Fitting a minibinder to the helical face of an HPt domain

How can a small protein cover an oily patch while also satisfying the polar groups around it? That is the problem posed by this site on an HPt domain-containing protein from Gammaproteobacteria, where neighboring helices display leucines, a phenylalanine and a tyrosine among charged side chains. Burying nonpolar surface generally helps binding, but burying a polar group without a partner carries a cost. Nothing here is measured: all structures and effects on binding are a model's predictions.

Target sequence: MDLHHLPVIDWETGTKLAGNKRELAEDLLALFVRDLQAEIVAINQSNRDKNYKVLQKQIHKLHGAICYCGLPRLKRVIEQLETNLKNNIMDHLPSHLDQLEKEIKQLLETYPPHSSHPRVNKDESLKK

Starting binder, 89 residues: SVKDIVKELVKLYKKKDFKSIAKILLEIAEEVDETEDPEGKEKLKKDAKEIVKGLRKNGIDINDVILSAMKESPGDDNFNRFEILRIFN

Structure prediction before any mutation:
Amino acid sequence: MDLHHLPVIDWETGTKLAGNKRELAEDLLALFVRDLQAEIVAINQSNRDKNYKVLQKQIHKLHGAICYCGLPRLKRVIEQLETNLKNNIMDHLPSHLDQLEKEIKQLLETYPPHSSHPRVNKDESLKK
Amino acid sequence: SVKDIVKELVKLYKKKDFKSIAKILLEIAEEVDETEDPEGKEKLKKDAKEIVKGLRKNGIDINDVILSAMKESPGDDNFNRFEILRIFN
């Protein structure tokens, strides 16, 4: 799957989904990344346990959040993963989960948890 | 009924009980997902859209409600709350 032509964060899409309110889109993404690592731990546990019914529910939840935050790379990966799980196609599950984790890592490098700038409209380097 | 659900949600909103609103909306979203009958699923999706319309008529933006619920409950099923936004919008 080739994702290099897609941005990690599509703020135009995320803002539109948040009712054209950029501040709301930023707040939603901040909450998404705040909780993301714990969700990935839970997903990996369900996969190790071969609990594919729970895994499918976890992927479905993550898919909804990804769509609402304007994350085009993650959206491509999560859509394929959810479609395969719904159709009981497990042949590529390890590689798709690996791709999911790689894209999550890239997102967290771009927009870290506990960002100090939940409303981005100016440079926060202004001190005093 | 949709009308009764909207009345209850408006009451909860006036009390600023956003977590209870999120719980009710999540239960509906889960029912949509769990319904396998295509006609039944489509009716539930239509009901969800009517709920959004009813809330909007009462000055309530579902995005603001769900954001408030997420802020009140760090790490607690917040990914489920994004599911509400996906189903209801």
């Amino acid at each position: 799957m080739d994702l290099h032509h897609l941005p990690v964060i599509d703020w135009e899409t995320g803002t539109k989904l948040a009712g054209n309110k950029r501040e709301l889109a930023e707040d939603l993404l901040a909450l998404f990344v705040r909780d993301l690592q714990a969700e990935i731990v839970a997903i990996n546990q369900s996969n190790r346990d071969k609990n594919y019914k729970v895994l499918q529910k976890q992927i479905h939840k993550l898919h909804g959040a990804i769509c609402y935050c304007g994350l085009p790379r993650l959206k491509r990966v999560i859509e394929q993963l959810e479609t395969n799980l719904k159709n009981n196609i497990m042949d590529h599950l390890p590689s798709h989960l690996d791709q999911l984790e790689k894209e999550i890592k890239q997102l967290l490098e771009t927009y870290p948890p506990h960002s100090s700038h939940p409303r981005v409209n100016k440079d926060e380097s202004l001190k005093k | 009924s949709v009308k009764d659900i909207v009345k209850e949600l408006v009451k909860l909103y006036k009390k600023k009980d956003f977590k209870s609103i999120a719980k009710i909306l999540l239960e509906i979203a889960e029912e949509v997902d769990e319904t396998e009958d295509p006609e039944g699923k489509e009716k539930l999706k239509k009901d969800a859209k009517e709920i959004v319309k009813g809330l909007r008529k009462n000055g309530i933006d579902i995005n603001d409600v769900i954001l408030s619920a997420m802020k009140e409950s760090p790490g607690d099923d917040n990914f489920n709350r994004f599911e509400i936004l996906r189903i209801f919008n």

The binder engages mainly through its fourth and fifth helices. Its Leu67, Phe79, Phe82 and Leu85 meet a nonpolar stretch that includes target Leu28, Leu31, Phe32, Ala65 and Tyr68, while its Asp61 and Asp64 pair with target Lys21. Each round mutates the running best, initially this design, and is compared with it.

Round 1 tries Leu85Met, which, according to the structural model, greatly decreases binding. Binder Leu85, in helix 5, rests against target Tyr68, and with methionine the complex can no longer be placed reliably. Methionine is also nonpolar, so leucine's branched shape may matter. The mutation is dropped.

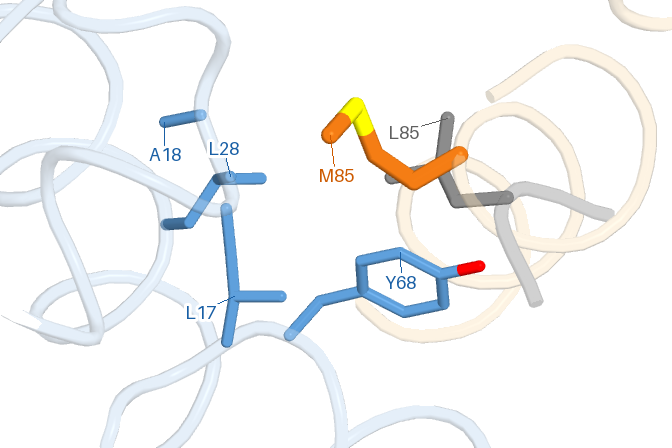
Leu85Met near target Leu17, Ala18, Leu28 and Tyr68, with the old side chain gray, the new one orange and target residues blue. Only one of the repeated predictions is pictured each time, with dashes for its possible hydrogen bonds; some don't hold up in repeat predictions, and the text doesn't count them.

Round 2 tries Asn78Met/Phe82Tyr, and the predicted effect is strongly affinity-reducing. In helix 5, binder Asn78 trades its hydrogen bond to target Asp35 for methionine contacts with Leu31, Phe32 and Asp35. Binder Tyr82 bonds to the backbone of target Leu28 but loses phenylalanine's contact with Phe32. Binder Asn63 also lets go of target Tyr68. Either mutation could be responsible, and neither is kept.

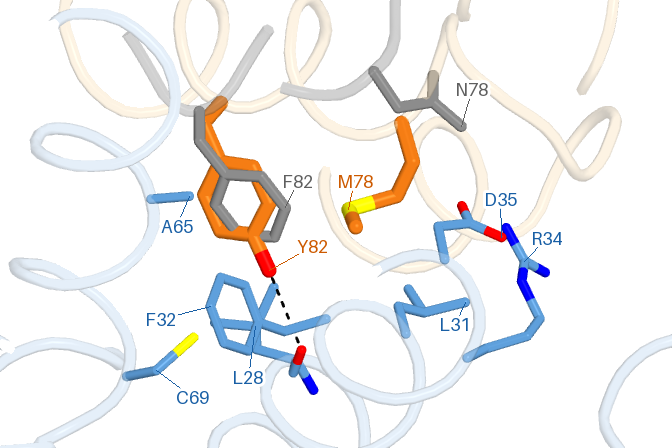
Asn78Met/Phe82Tyr with target Leu28, Leu31, Phe32, Asp35, Ala65 and Cys69.

In round 3, Lys71Asn/Phe82Tyr is set against the running best, and its predicted binding is about equivalent. Binder position 71, in helix 4, leaves target Leu31 and bonds to the backbone of target Asn121. This time binder Tyr82 retains the contacts with target Leu28, Phe32, Ala65 and Cys69, adding Tyr68 and backbone hydrogen bonds to Leu28 and Phe32. Tyrosine can apparently fit, which casts suspicion on Asn78Met in round 2 without isolating it. The starting design stays.

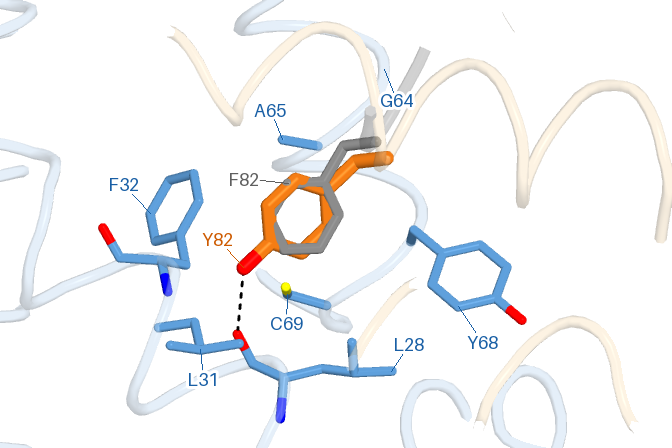
Phe82Tyr with target Leu28, Phe32, Ala65, Tyr68 and Cys69.

Round 4 tests Leu85Trp, and the modelled interaction loses much of its strength against the running best. Binder Leu85's contact with target Tyr68 gives way to an uncertain binding arrangement. A large aromatic ring offers more surface to bury, but it plausibly cannot fit where leucine does.

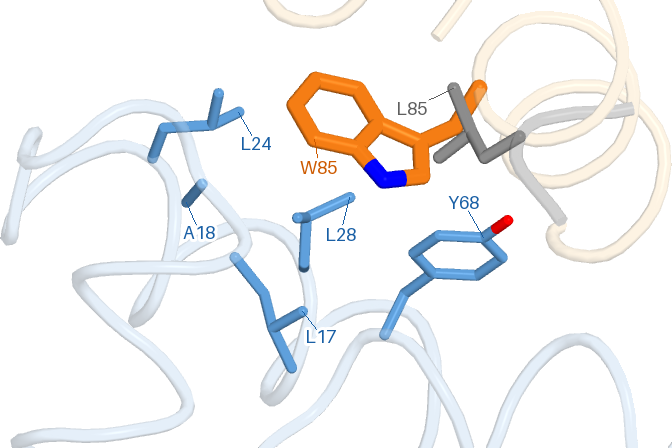
Leu85Trp with target Leu17, Ala18, Leu24, Leu28 and Tyr68.

Leu67Glu/Phe82Ile, in round 5, is predicted to be highly unfavorable for binding. Binder Leu67, in helix 4, lies against target Leu24, Asp27, Leu28 and Leu31, so glutamate would bring negative charge among leucines and beside an aspartate. Isoleucine meanwhile removes the ring at binder position 82. No dependable complex emerges, and the two effects cannot be separated.

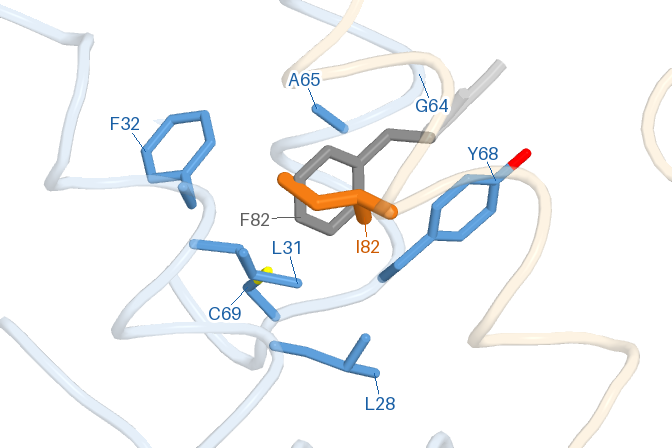
Phe82Ile with target Leu28, Phe32, Ala65, Tyr68 and Cys69.

Looking at Asn78Ala/Arg86Pro in round 6, the computed verdict is strongly unfavorable. Binder Ala78 touches target Asp35 but cannot hydrogen-bond through its side chain. Binder Pro86 contacts target Tyr68, giving up arginine's bond to His60 and contact with Gly64. Binder Met70 and Asn89 lose hydrogen bonds too. Proline lacks a backbone NH and may distort helix 5, although either mutation could contribute.

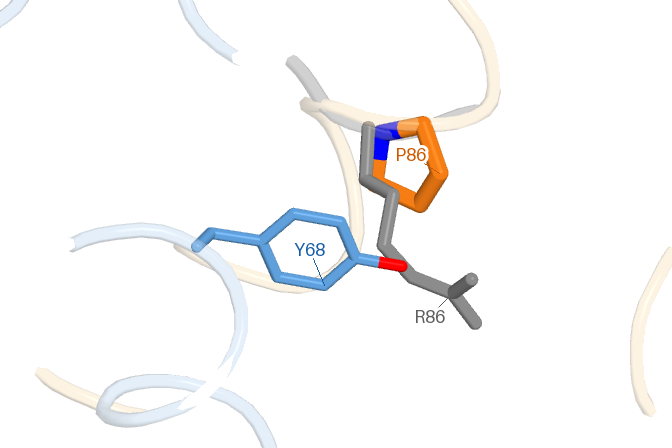
Arg86Pro beside target Tyr68, with the old binder laid onto the new pose.

Round 7 tries Asn80Trp, which the model expects to decrease binding sharply. Binder Asn80, in helix 5, leans against target Lys61, whereas tryptophan finds no lasting partner. Farther away, binder Asn63 loses its bond to target Tyr68, and binder Leu67 loses target Asp27 and Leu28. The bulky ring may shift how the whole binder sits.

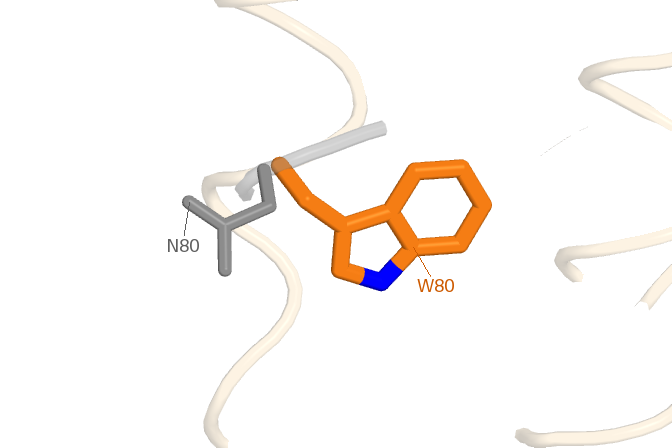
Asn80Trp, with the old binder laid onto the new pose and no target residue close enough to draw.

For Leu85Asn in round 8, the prediction is strongly affinity-reducing. Asparagine resembles leucine in size and branching, but it offers target Tyr68 a polar amide, and the model finds no trustworthy placement. Together with methionine and tryptophan, this suggests that the position needs both nonpolar character and a particular shape.

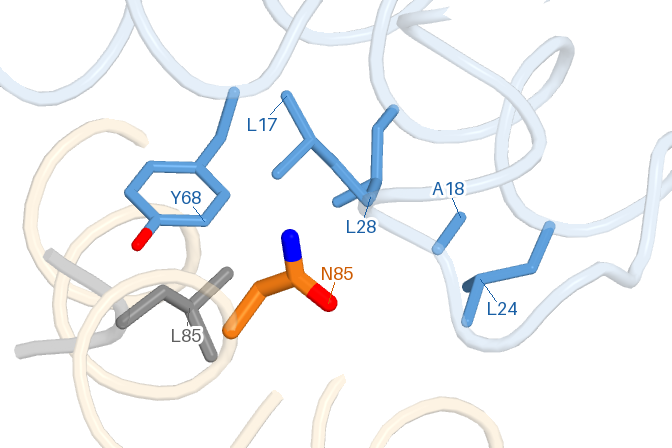
Leu85Asn with target Leu17, Ala18, Leu24, Leu28 and Tyr68.

Round 9 compares Leu67Lys/Arg86Lys with the running best, and its predicted binding is far worse. Binder Lys67 might pair with target Asp27, but it would also put a charge among the target's leucines. Binder Lys86 keeps arginine's charge without the guanidinium group that is well suited to bonding with target His60. The binding arrangement is unresolved, so both explanations remain conjectures.

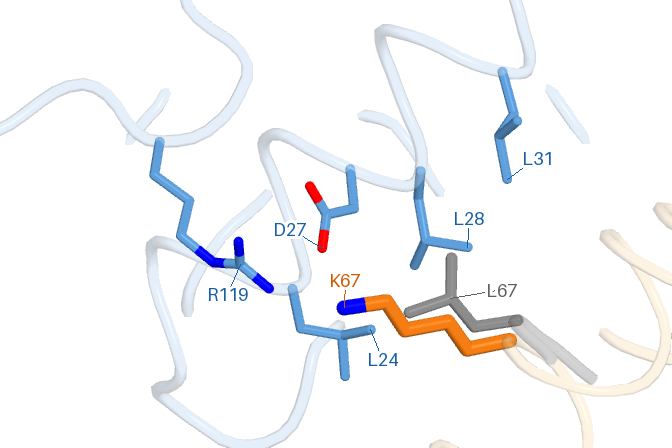
Leu67Lys laid onto the earlier design's pose, with target Leu24, Asp27, Leu28, Leu31 and Arg119.

With Phe82His in round 10, the modelled interaction is far weaker than that of the running best. Binder Phe82 nestles among target Leu28, Phe32, Ala65 and Cys69, while histidine yields no reliable complex. Since tyrosine can be accommodated, the pocket seems to prefer a six-membered carbon ring to a smaller, more polar one. The starting design remains the running best.

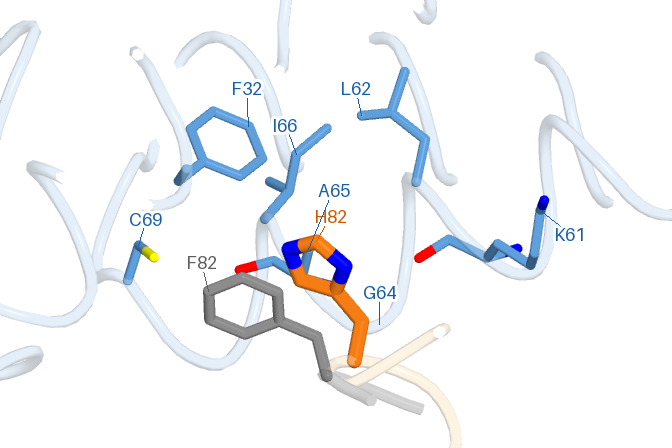
Phe82His laid onto the earlier design's pose, with target Phe32, Leu62, Ala65 and Cys69.

Leu67Val/Phe79Met, in round 11, is predicted to be favorable for binding. Binder Val67 preserves leucine's contacts with target Leu24, Asp27, Leu28 and Leu31. In helix 5, binder Met79 keeps target Phe32, Asp35 and Glu39, gives up Leu36, Leu62 and Ala65, and adds Lys61. A flexible chain may suit this partly charged patch better than a rigid ring, but neither mutation can take the credit alone. Both are carried forward, despite lost contacts from the binder's Pro74 and Gly75.

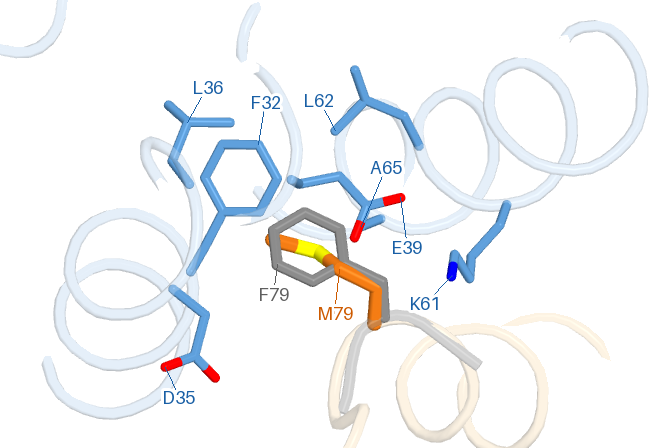
Phe79Met with target Phe32, Asp35, Leu36, Glu39, Lys61, Leu62 and Ala65.

For Leu85Trp/Asn89Leu in round 12, the computed verdict is strongly unfavorable. In the new running best, binder Leu85 touches target Leu28 as well as Tyr68, and the terminal binder Asn89 hydrogen-bonds to Tyr68. The variant cannot be positioned with confidence. Tryptophan was already damaging alone in round 4, so this says little about Asn89Leu.

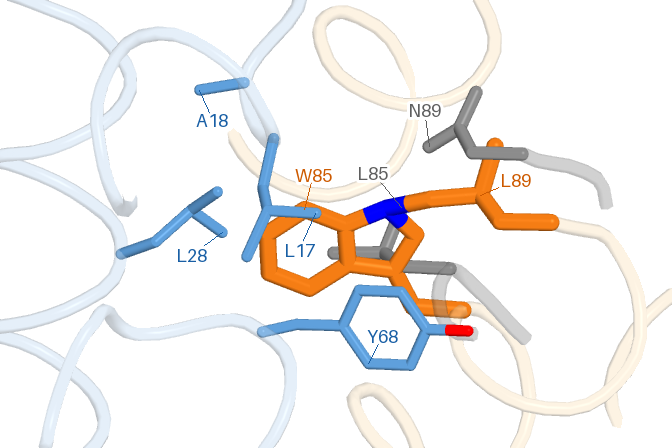
Leu85Trp/Asn89Leu with target Leu17, Ala18, Leu28 and Tyr68.

Round 13 tries Asn63Trp/Lys71Asn, which decreases binding according to the model. In helix 4, binder Trp63 retains contact with target Ala18 and Leu24 but loses asparagine's hydrogen bond to Tyr68. Binder Lys71, which by now forms a salt bridge with target Asp27 and lies against Leu31, becomes an asparagine that only grazes Leu31 and Arg34. Either lost polar link could explain the decline, and the pair is discarded.

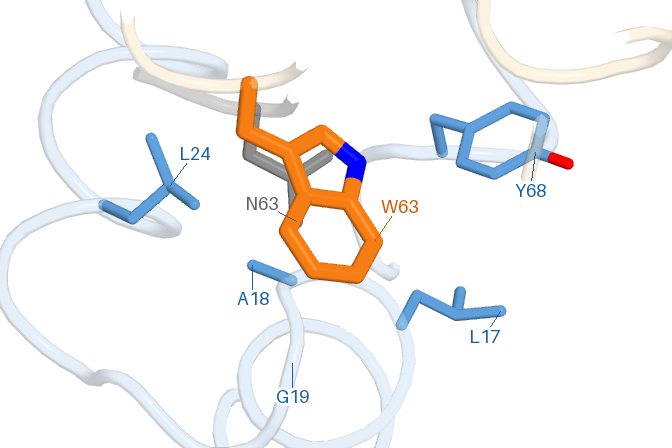
Asn63Trp with target Leu17, Ala18, Gly19, Leu24 and Tyr68.

For Asp61Ala/Val67Ile in round 14, the prediction is affinity-reducing. Binder Asp61, in the loop before helix 4, forms a salt bridge with target Lys21, and alanine makes no persistent contact. Binder Ile67 touches the same target residues as valine. The missing salt bridge is the more visible cause, though a poorer isoleucine fit is possible. Neither is kept.

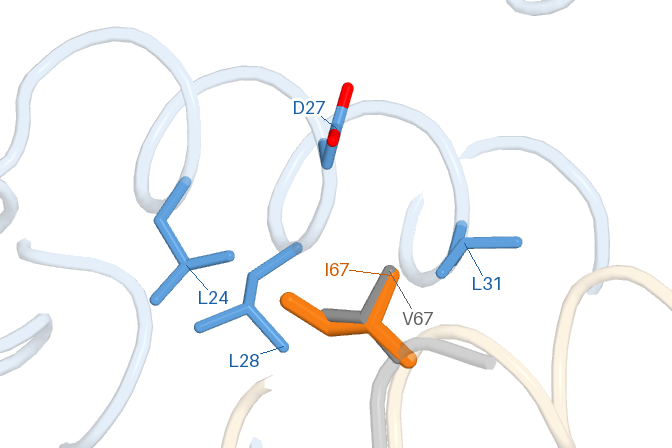
Val67Ile with target Leu24, Asp27, Leu28 and Leu31.

In round 15, Leu85Ala is weighed against the running best, and its predicted binding is far worse. Alanine is probably too short to fill the space that binder Leu85 occupies against target Leu28 and Tyr68, and the complex again becomes uncertain. Shrinking this side chain serves no better than enlarging it.

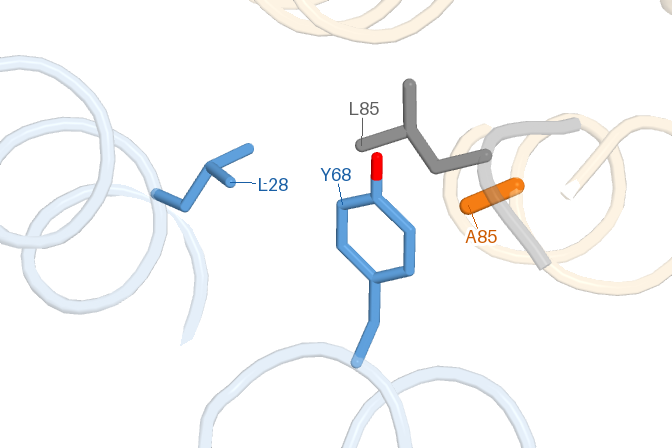
Leu85Ala with target Leu28 and Tyr68.

With Phe88Met in round 16, the modelled interaction gains strength over the running best. Neither side chain, late in helix 5, touches the target consistently, so direct contacts do not explain the gain. Elsewhere, binder Asp33 and Arg86 pick up contacts with target His60 and Gly64, respectively, while binder Lys71 approaches the like-charged target Arg119. A small adjustment within the binder may be responsible. Met88 is carried forward.

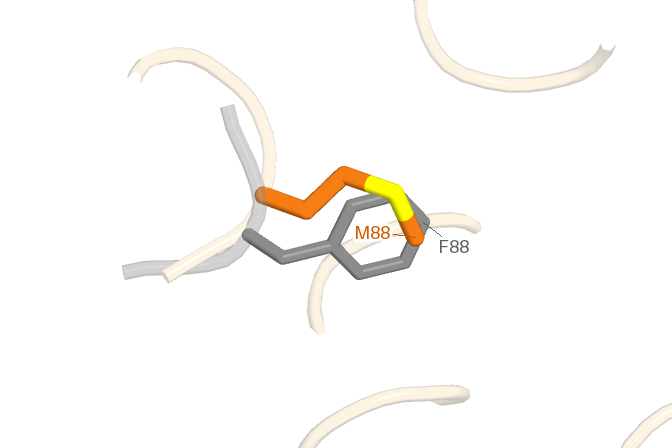
Phe88Met, with no target residue close enough to draw.

Glu83Gln, in round 17, is predicted to be favorable for binding. Binder Glu83, in helix 5, began with a hydrogen bond to target His60 but now only brushes it. Glutamine bonds instead to the backbone of target Lys61, plausibly because its amide can donate a hydrogen bond where a carboxylate cannot. Binder Lys71 also no longer sits near target Arg119. Gln83 is kept.

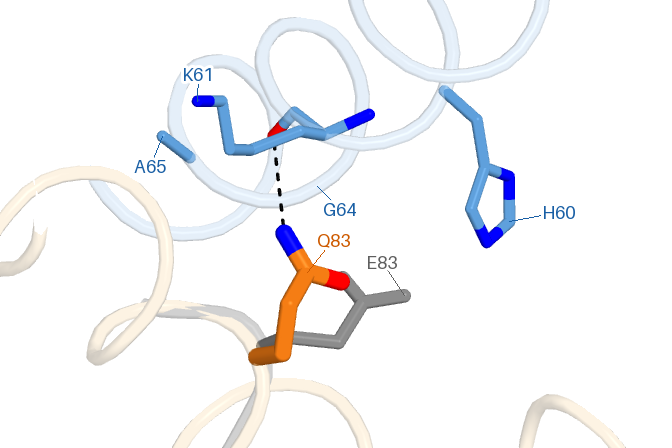
Glu83Gln with target His60, Lys61, Gly64 and Ala65.

The best design overall is Leu67Val/Phe79Met/Glu83Gln/Phe88Met. It is predicted to bind far better than the start, with a confidently modelled interface.

Final binder: SVKDIVKELVKLYKKKDFKSIAKILLEIAEEVDETEDPEGKEKLKKDAKEIVKGLRKNGIDINDVIVSAMKESPGDDNMNRFQILRIMN

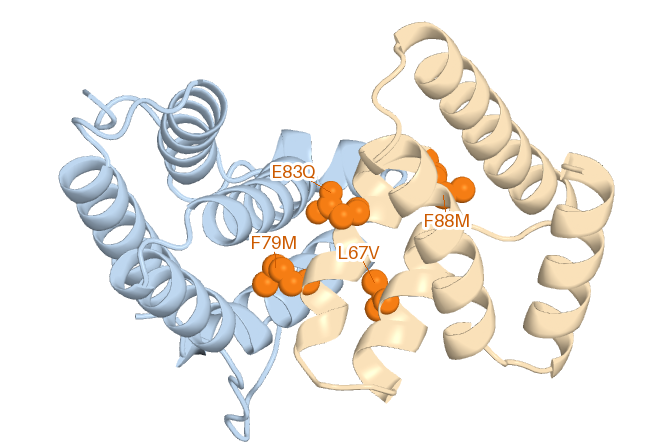
The whole final complex, with the target pale blue, the binder pale orange and the side chains that differ from the start as orange spheres.

The predictions favor a closely fitted nonpolar center. Binder position 85 wants leucine against target Leu28 and Tyr68, and position 82 wants phenylalanine, or possibly tyrosine, among target Leu28, Phe32, Ala65 and Cys69. Binder Val67 beside the target's leucines and binder Met79 near target Phe32 are favored as a pair, and methionine at binder position 88 appears to help indirectly.

Around that center, the predictions favor matched polar groups: binder Asp61 and Asp64 for target Lys21, binder Lys71 for target Asp27, binder Asn63 and Asn89 for target Tyr68, binder Asp33 and Arg86 for target His60, and binder Gln83 for the backbone of target Lys61. Of these, only Gln83 is supported by a single mutation. In the binder, the predictions argue against methionine, tryptophan, asparagine or alanine at 85, histidine at 82 and tryptophan at 80. Less certainly, because the evidence comes from paired mutations, they discourage charge at 67, proline at 86 and nonpolar replacements for Asn78.